The target is a DUF4352 domain-containing protein from Rhodococcus.

Target sequence, possibly a single domain of the protein: MVTIPADTTPATTFGQTLQIVSEGFATGLSDYTVGEPRVEPSGRVLVEVTIATKQGTCIAGSFFALTDGGTKVENLDLSDPGILDESGQLIAGERRQGDIAFDVPPGSTVTKIVLYHGTINPPKAYWTA

Starting minibinder: RDYFYKYAFRRRRSGRRRTLYFYRLGPNELEMTYESPEPPDEEDREEMLRMYREMLAYIARLA

All structures and outcomes here come from a structure prediction model, not from measurement, and real binding may differ.

## Candidate 1

Y5→N + R10→E + E54→M makes the design less likely to bind, by the model. In the parent, Y5 on the binder's first strand lies against target I59 and G118, R10 on the same strand forms a salt bridge with target D85, and E54 on the helix touches target F25. The candidate cannot be placed reliably, so its contacts are unknown. Putting a negative charge near D85 and removing the ring at position 5 are both plausible costs, but their effects cannot be separated.

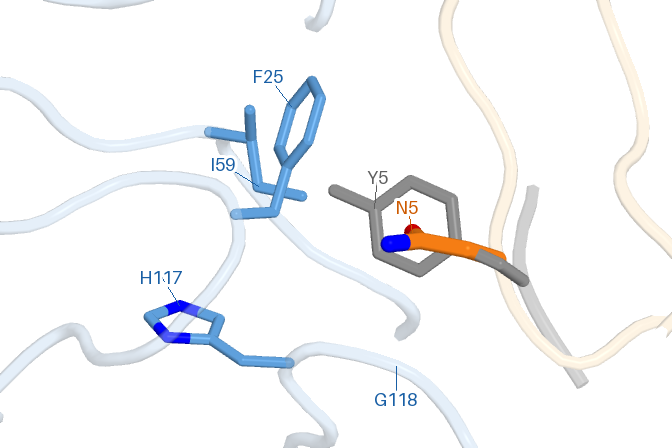
Y5→N near target F25, I59, H117 and G118, with the old side chain in gray, the new one in orange and target residues in blue. Throughout, dashed lines are the polar contacts of just the one model drawn; the text follows the consensus of the predictions, so the two can differ.

## Candidate 2

With Y7→K alone, the model rates the design less likely to bind. The parent's Y7, on the first strand, rests against target G88, and with lysine there the model settles on no dependable arrangement. Glycine leaves its backbone exposed, and a flat ring probably covers that surface better than a flexible, charged chain does.

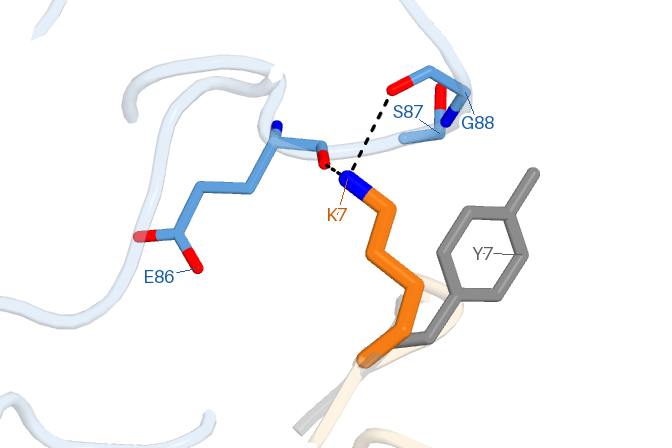
Y7→K beside target E86, S87 and G88.

## Candidate 3

Y3→H + F4→N + T19→H leaves the design about as likely to bind as the parent, by the model. In the binder's opening loop, H3 keeps a backbone hydrogen bond to target T119 but gives up the tyrosine's hydrogen bond and packing with target E74. On the first strand, N4 loses the phenylalanine's backbone bonds to T119 and only grazes target G118 and I120. On the second strand, H19 no longer hydrogen-bonds to target D77.

Binder R10 also loses its salt bridge, and binder Y58 its contact with target F25. The contacts do not explain why so many losses cost so little. The starting design remains the parent.

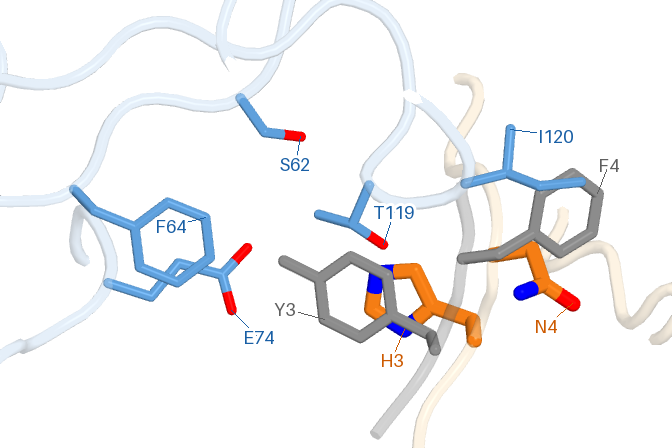
Y3→H + F4→N with target S62, F64, E74, T119 and I120.

## Candidate 4

For Y5→K + F9→L, the predicted likelihood of binding is essentially unchanged. K5 still lies against target G118 but loses target I59, which binder Y7 now reaches. L9, also on the first strand, stays as peripheral to target S87 and G88 as the phenylalanine was.

Elsewhere, binder A8 meets target S87 and binder R61 hydrogen-bonds to the backbone of target G24, while the R10 salt bridge disappears. The gains and losses may cancel, and neither substitution is kept.

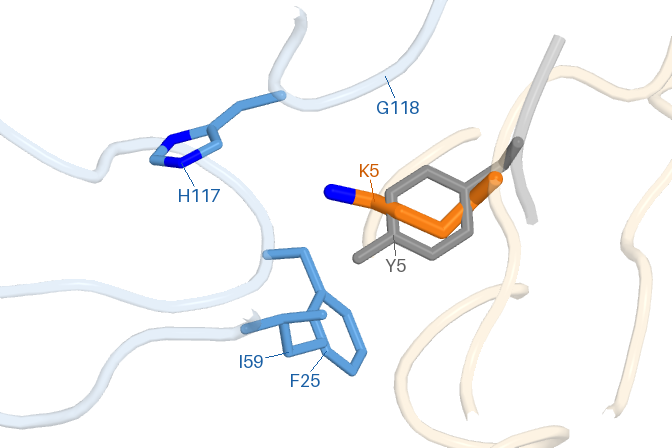
Y5→K near target F25, I59, H117 and G118.

## Candidate 5

F4→D + Y5→F + R16→K yields a design that is far more likely to bind, by the model. D4 retains the backbone bonds to target T119 and the contact with target I120, and adds a backbone-to-backbone hydrogen bond with I120. F5 stays against target G118, though not I59. Position 16, on the second strand, has no lasting target contact with either side chain.

Along the first strand, binder K6 adds a salt bridge with target E86 to the one it has with target E74, and A8 and R10 settle against target S87. Binder R17 lets go of E86. The pattern suggests a better seated strand, although no one substitution can be credited. This candidate becomes the parent.

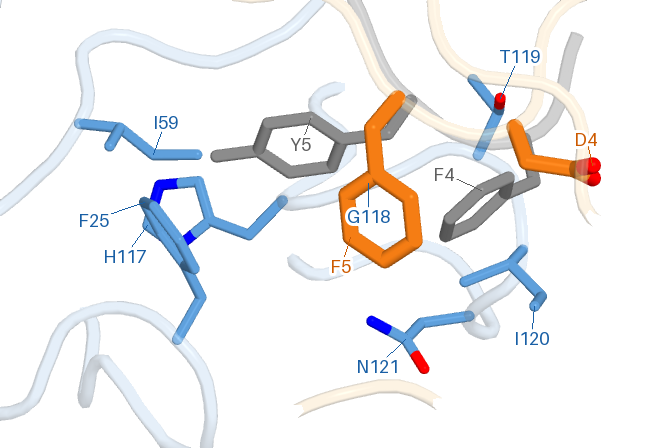
F4→D + Y5→F among target F25, I59, H117, G118, T119, I120 and N121.

## Candidate 6

The model finds Y3→F + F5→Y + R17→A much less likely to bind. Without its hydroxyl, binder residue 3 loses hydrogen bonds to target S62 and E74, along with its packing against target T119. A17 is too short to replace the arginine's salt bridge from the second strand to target D77, and binder R10 loses its bridge to target D85.

The restored Y5 touches more than F5 did, spreading from target G118 to G24, F25, I59 and H117. That wider footprint apparently cannot offset the lost polar interactions, and may itself be unhelpful.

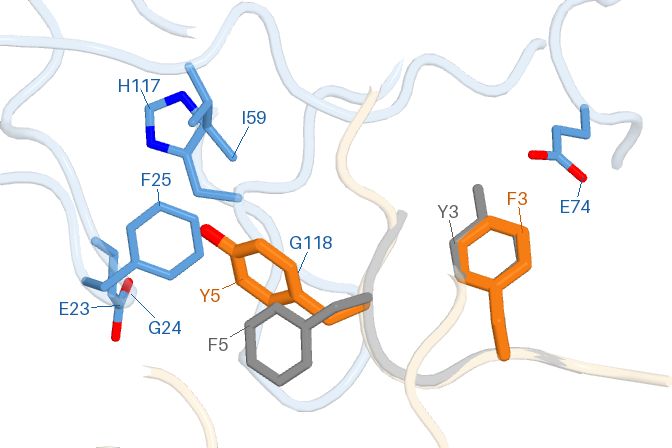
Y3→F + F5→Y with target E23, G24, F25, I59, E74, H117 and G118.

## Candidate 7

Y3→W + R10→I + M51→V is also far less likely to bind in the prediction. W3 keeps hydrogen bonds to target E74 and T119 and reaches target F64, but it now contacts target S62 without a hydrogen bond. I10 still touches target S87, yet can form neither the arginine's hydrogen bond to it nor the salt bridge with target D85. On the helix, V51 touches target F25 as methionine did.

Target E86 changes partners, from binder K6 to R17. Trading polar bonds for hydrophobic contact seems to suit this acidic, serine-bearing surface poorly, though the smaller side chain at position 51 could contribute too.

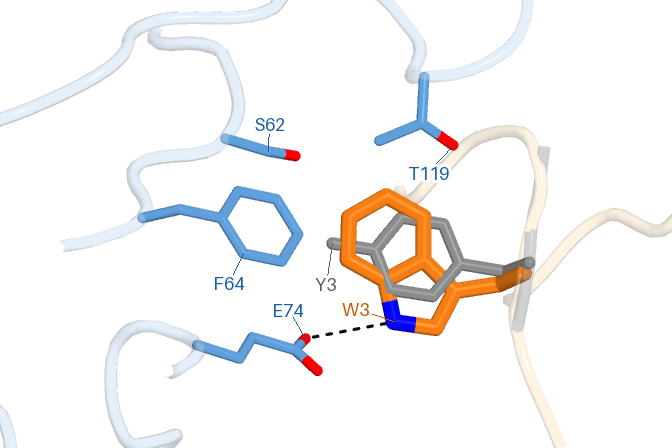
Y3→W beside target S62, F64, E74 and T119.

## Candidate 8

After Y7→H + M55→Y, the design is much less likely to bind, according to the model. In the parent, Y7 covers target G88 and M55 extends from the helix to target F25. The candidate's placement is too uncertain to interpret. The result agrees with the cost of replacing Y7 in candidate 2, but a rigid tyrosine might also crowd a space that flexible methionine fits.

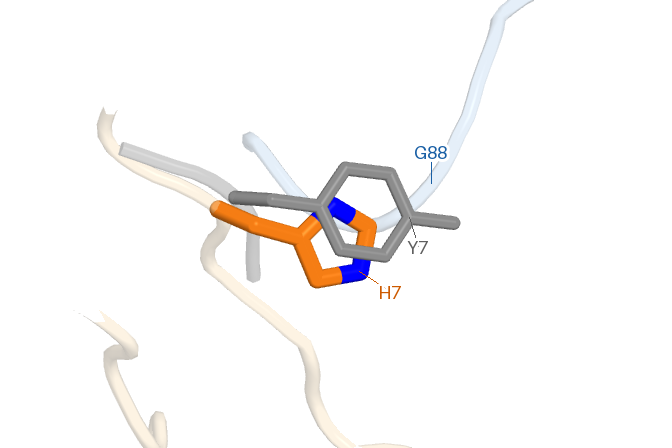
Y7→H next to target G88.

## Candidate 9

R12→K makes no appreciable difference to how likely the model thinks binding is. This binder loop position has no persistent contact with the target before or after, and the positive charge is preserved, so little would be expected to change. The parent keeps R12.

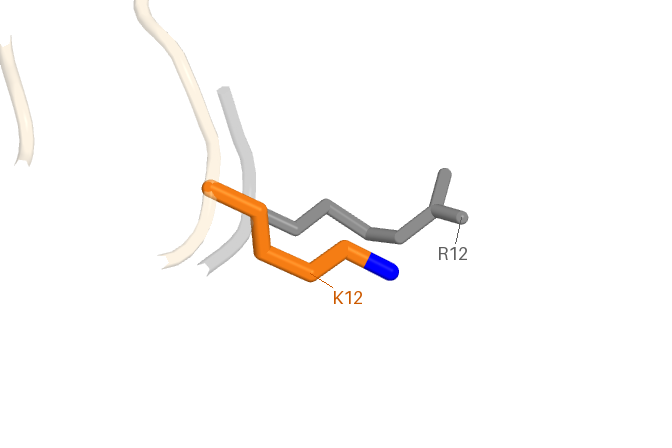
R12→K, with no target residue close enough to be drawn.

## Candidate 10

By the model, A8→V makes the design more likely to bind. Binder residue 8 keeps its backbone-to-backbone hydrogen bond with target G88 and its contact with target S87, and the larger side chain now reaches target E86. Binder R17 also recovers its salt bridge with E86.

Valine's branched side chain favors a strand conformation, so it may steady the backbone pairing while filling a little more space. V8 is carried forward in the new parent.

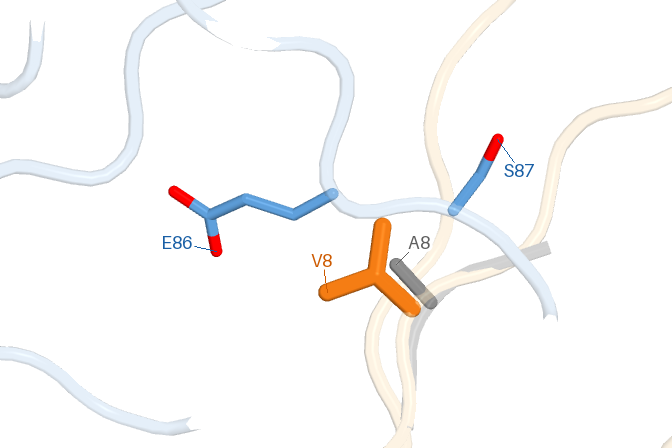
A8→V against target E86 and S87.

## Candidate 11

With E54→A, the design is predicted to be neither more nor less likely to bind. Alanine on the binder's helix touches target F25 just as glutamate did. This suggests that the contact needs only the base of the side chain and that the charge adds little. E54 stays in the parent.

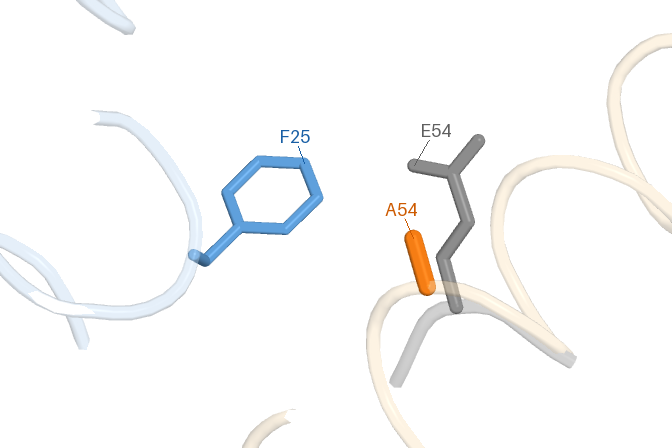
E54→A next to target F25.

## Candidate 12

D4→T leaves the design less likely to bind, by the model. T4 preserves the backbone bonds to target T119 and still touches target I120, but the backbone-to-backbone hydrogen bond with I120 is gone.

That bond is also absent with phenylalanine or asparagine at this binder position. Aspartate may therefore support a local geometry that extends the pairing, even though its own charge makes no salt bridge with the target.

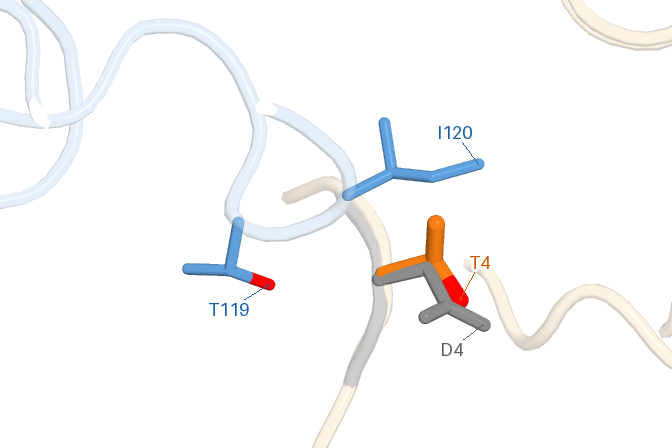
D4→T beside target T119 and I120.

## Candidate 13

Y3→F + D4→M + E54→Q comes out far less likely to bind in the model, which cannot position it with confidence. The substitutions remove the hydroxyl that binder Y3 offers target S62 and E74, replace the aspartate paired with target T119 and I120, and neutralize the helix residue beside target F25. Since position 54 tolerates alanine, the changes at positions 3 and 4 are the likelier causes.

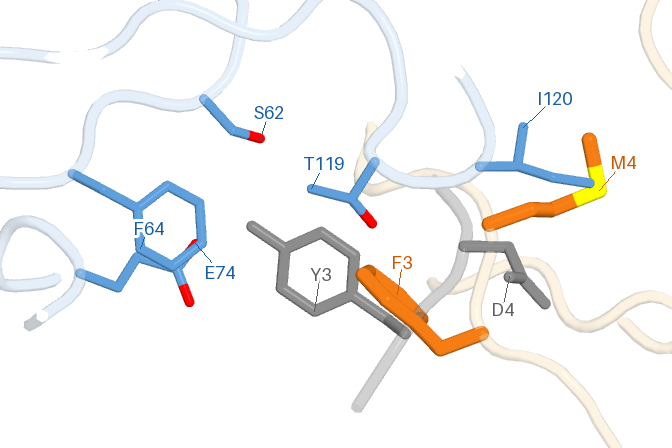
Y3→F + D4→M with target S62, F64, E74, T119 and I120.

## Candidate 14

The prediction for R17→H + R24→M + E54→D is a design much less likely to bind. The parent's R17 forms salt bridges with target D77 and E86 and hydrogen-bonds to the backbone of target L78. H17, shorter and mostly uncharged, only touches and hydrogen-bonds to D77. M24, on the second strand, keeps the contact with target I120, and D54 keeps the one with target F25.

Binder R11 gains contact with target S79, including a hydrogen bond to its backbone, but this does not make up the difference. The loss of the R17 network is the most visible explanation, though it is not tested alone.

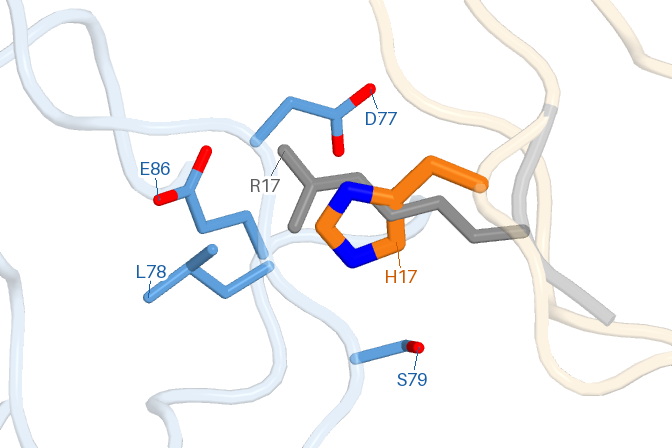
R17→H near target D77, L78, S79 and E86.

## Candidate 15

Y58→F is less likely to bind than the parent, by the model. The ring on the binder's helix still lies against target G24 and F25, but the hydrogen bond to target N121 disappears. Because only the hydroxyl is removed, this comparison points directly to that bond as a useful part of the interface.

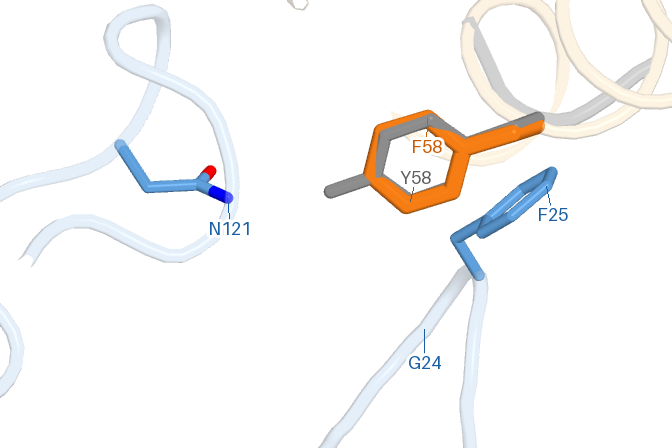
Y58→F with target G24, F25 and N121.

## Candidate 16

With E54→G + Y58→V, the model again judges binding less likely. V58 maintains contact with target G24 and F25 but cannot hydrogen-bond to target N121, and G54 has almost no contact left with F25. Binder R10 gains a hydrogen bond to target S87. The missing N121 bond could account for the decline, as in candidate 15, and glycine may also loosen the helix.

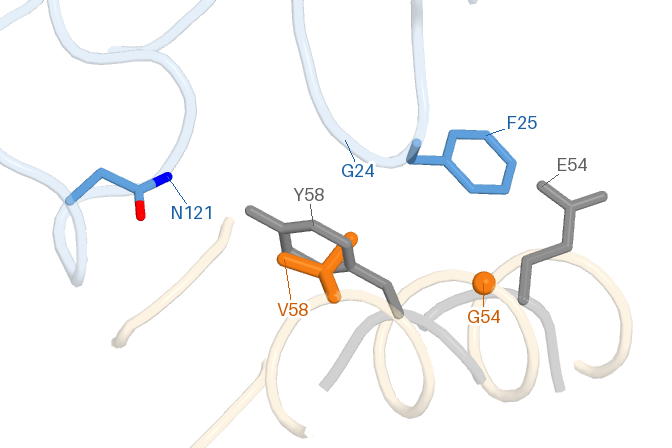
E54→G + Y58→V near target G24, F25 and N121.

## Candidate 17

Y3→L + K6→Q + R10→L makes predicted binding far less likely. In the parent, Y3 hydrogen-bonds to target S62 and E74, K6 forms salt bridges with target E74 and E86, and R10 forms one with target D85. None of the replacements carries a positive charge or a hydroxyl, and no trustworthy complex emerges. Stripping the partners from this acidic patch is a probable cause, though the share of each substitution is unknown.

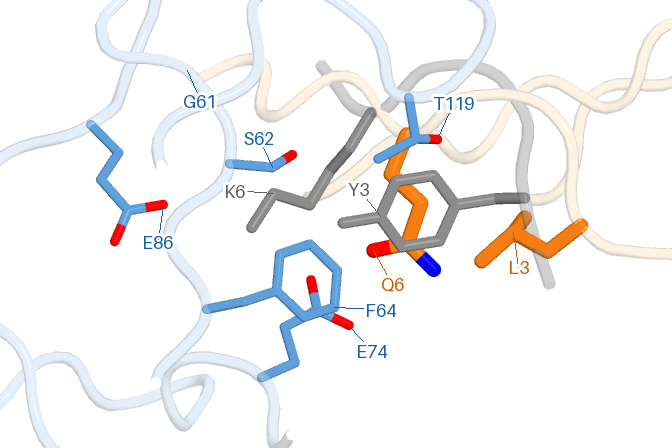
Y3→L + K6→Q, laid onto the parent's pose, with target G61, S62, F64, E74, E86 and T119.

## Candidate 18

Y34→S + E35→R produces a design that is more likely to bind, by the model. Both positions lie in a binder loop and make no sustained target contact before or after. The new contacts appear elsewhere: binder R1 meets target T119, and binder R17 lies against target L78 and S79.

The substituted residues' own contacts do not explain the gain. A change in loop conformation, or a more positive binder facing an acidic site, could be responsible. Both substitutions are kept.

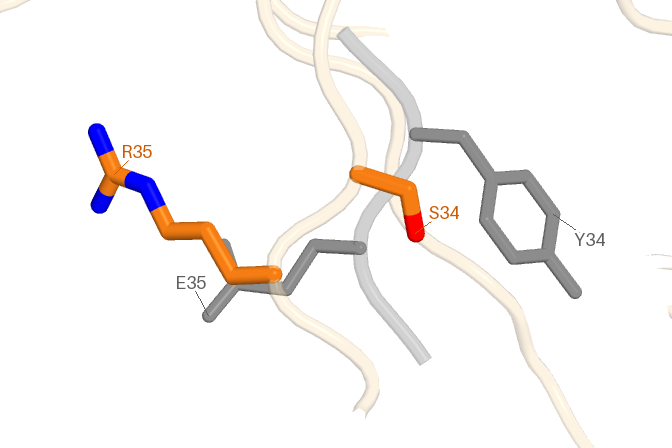
Y34→S + E35→R, with no target residue near enough to be drawn.

## The resulting design

Candidate 18 is the best design overall and, by the model, far more likely to bind than the start, with a confidently predicted interface. It carries F4→D + Y5→F + A8→V + R16→K + Y34→S + E35→R.

Final sequence: RDYDFKYVFRRRRSGKRRTLYFYRLGPNELEMTSRSPEPPDEEDREEMLRMYREMLAYIARLA

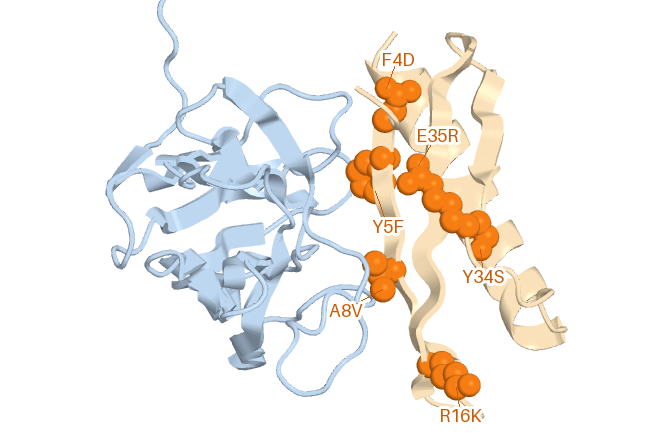
The whole final complex, with the target in pale blue, the binder in pale orange and side chains that differ from the start as orange spheres.

## What the predictions favor

The predictions favor a binder strand that pairs its backbone with the target at T119 and I120 through binder position 4, and at G88 through position 8. Aspartate does better than threonine at 4, and valine better than alanine at 8. Between them, F5 lies against target F25, I59 and G118, although the need for a ring there is not established. Y7 covers target G88 and should not be exchanged for lysine.

The target's acidic residues appear to call for long, positively charged partners: binder K6 for E74 and E86, R10 for D85, and R17 for D77 and E86. Binder Y3 supplies hydrogen bonds to target S62 and E74, and T19 supplies one to D77. The evidence here comes from combined substitutions, but every candidate that removes the positive charge at 6, 10 or 17 fares worse.

On the binder's helix, the predictions favor tyrosine at 58, with its ring against target G24 and F25 and its hydroxyl bonded to N121. M51 and M55 also contact F25, while R24 and L62 contact target I120. Positions 12 and 54 tolerate lysine and alanine respectively, and the loop at 34 and 35 can matter without touching the target. The main things to avoid are shortening the backbone pairing, removing the hydroxyl at 58, and trading the charged and hydrogen-bonding side chains for hydrophobic bulk.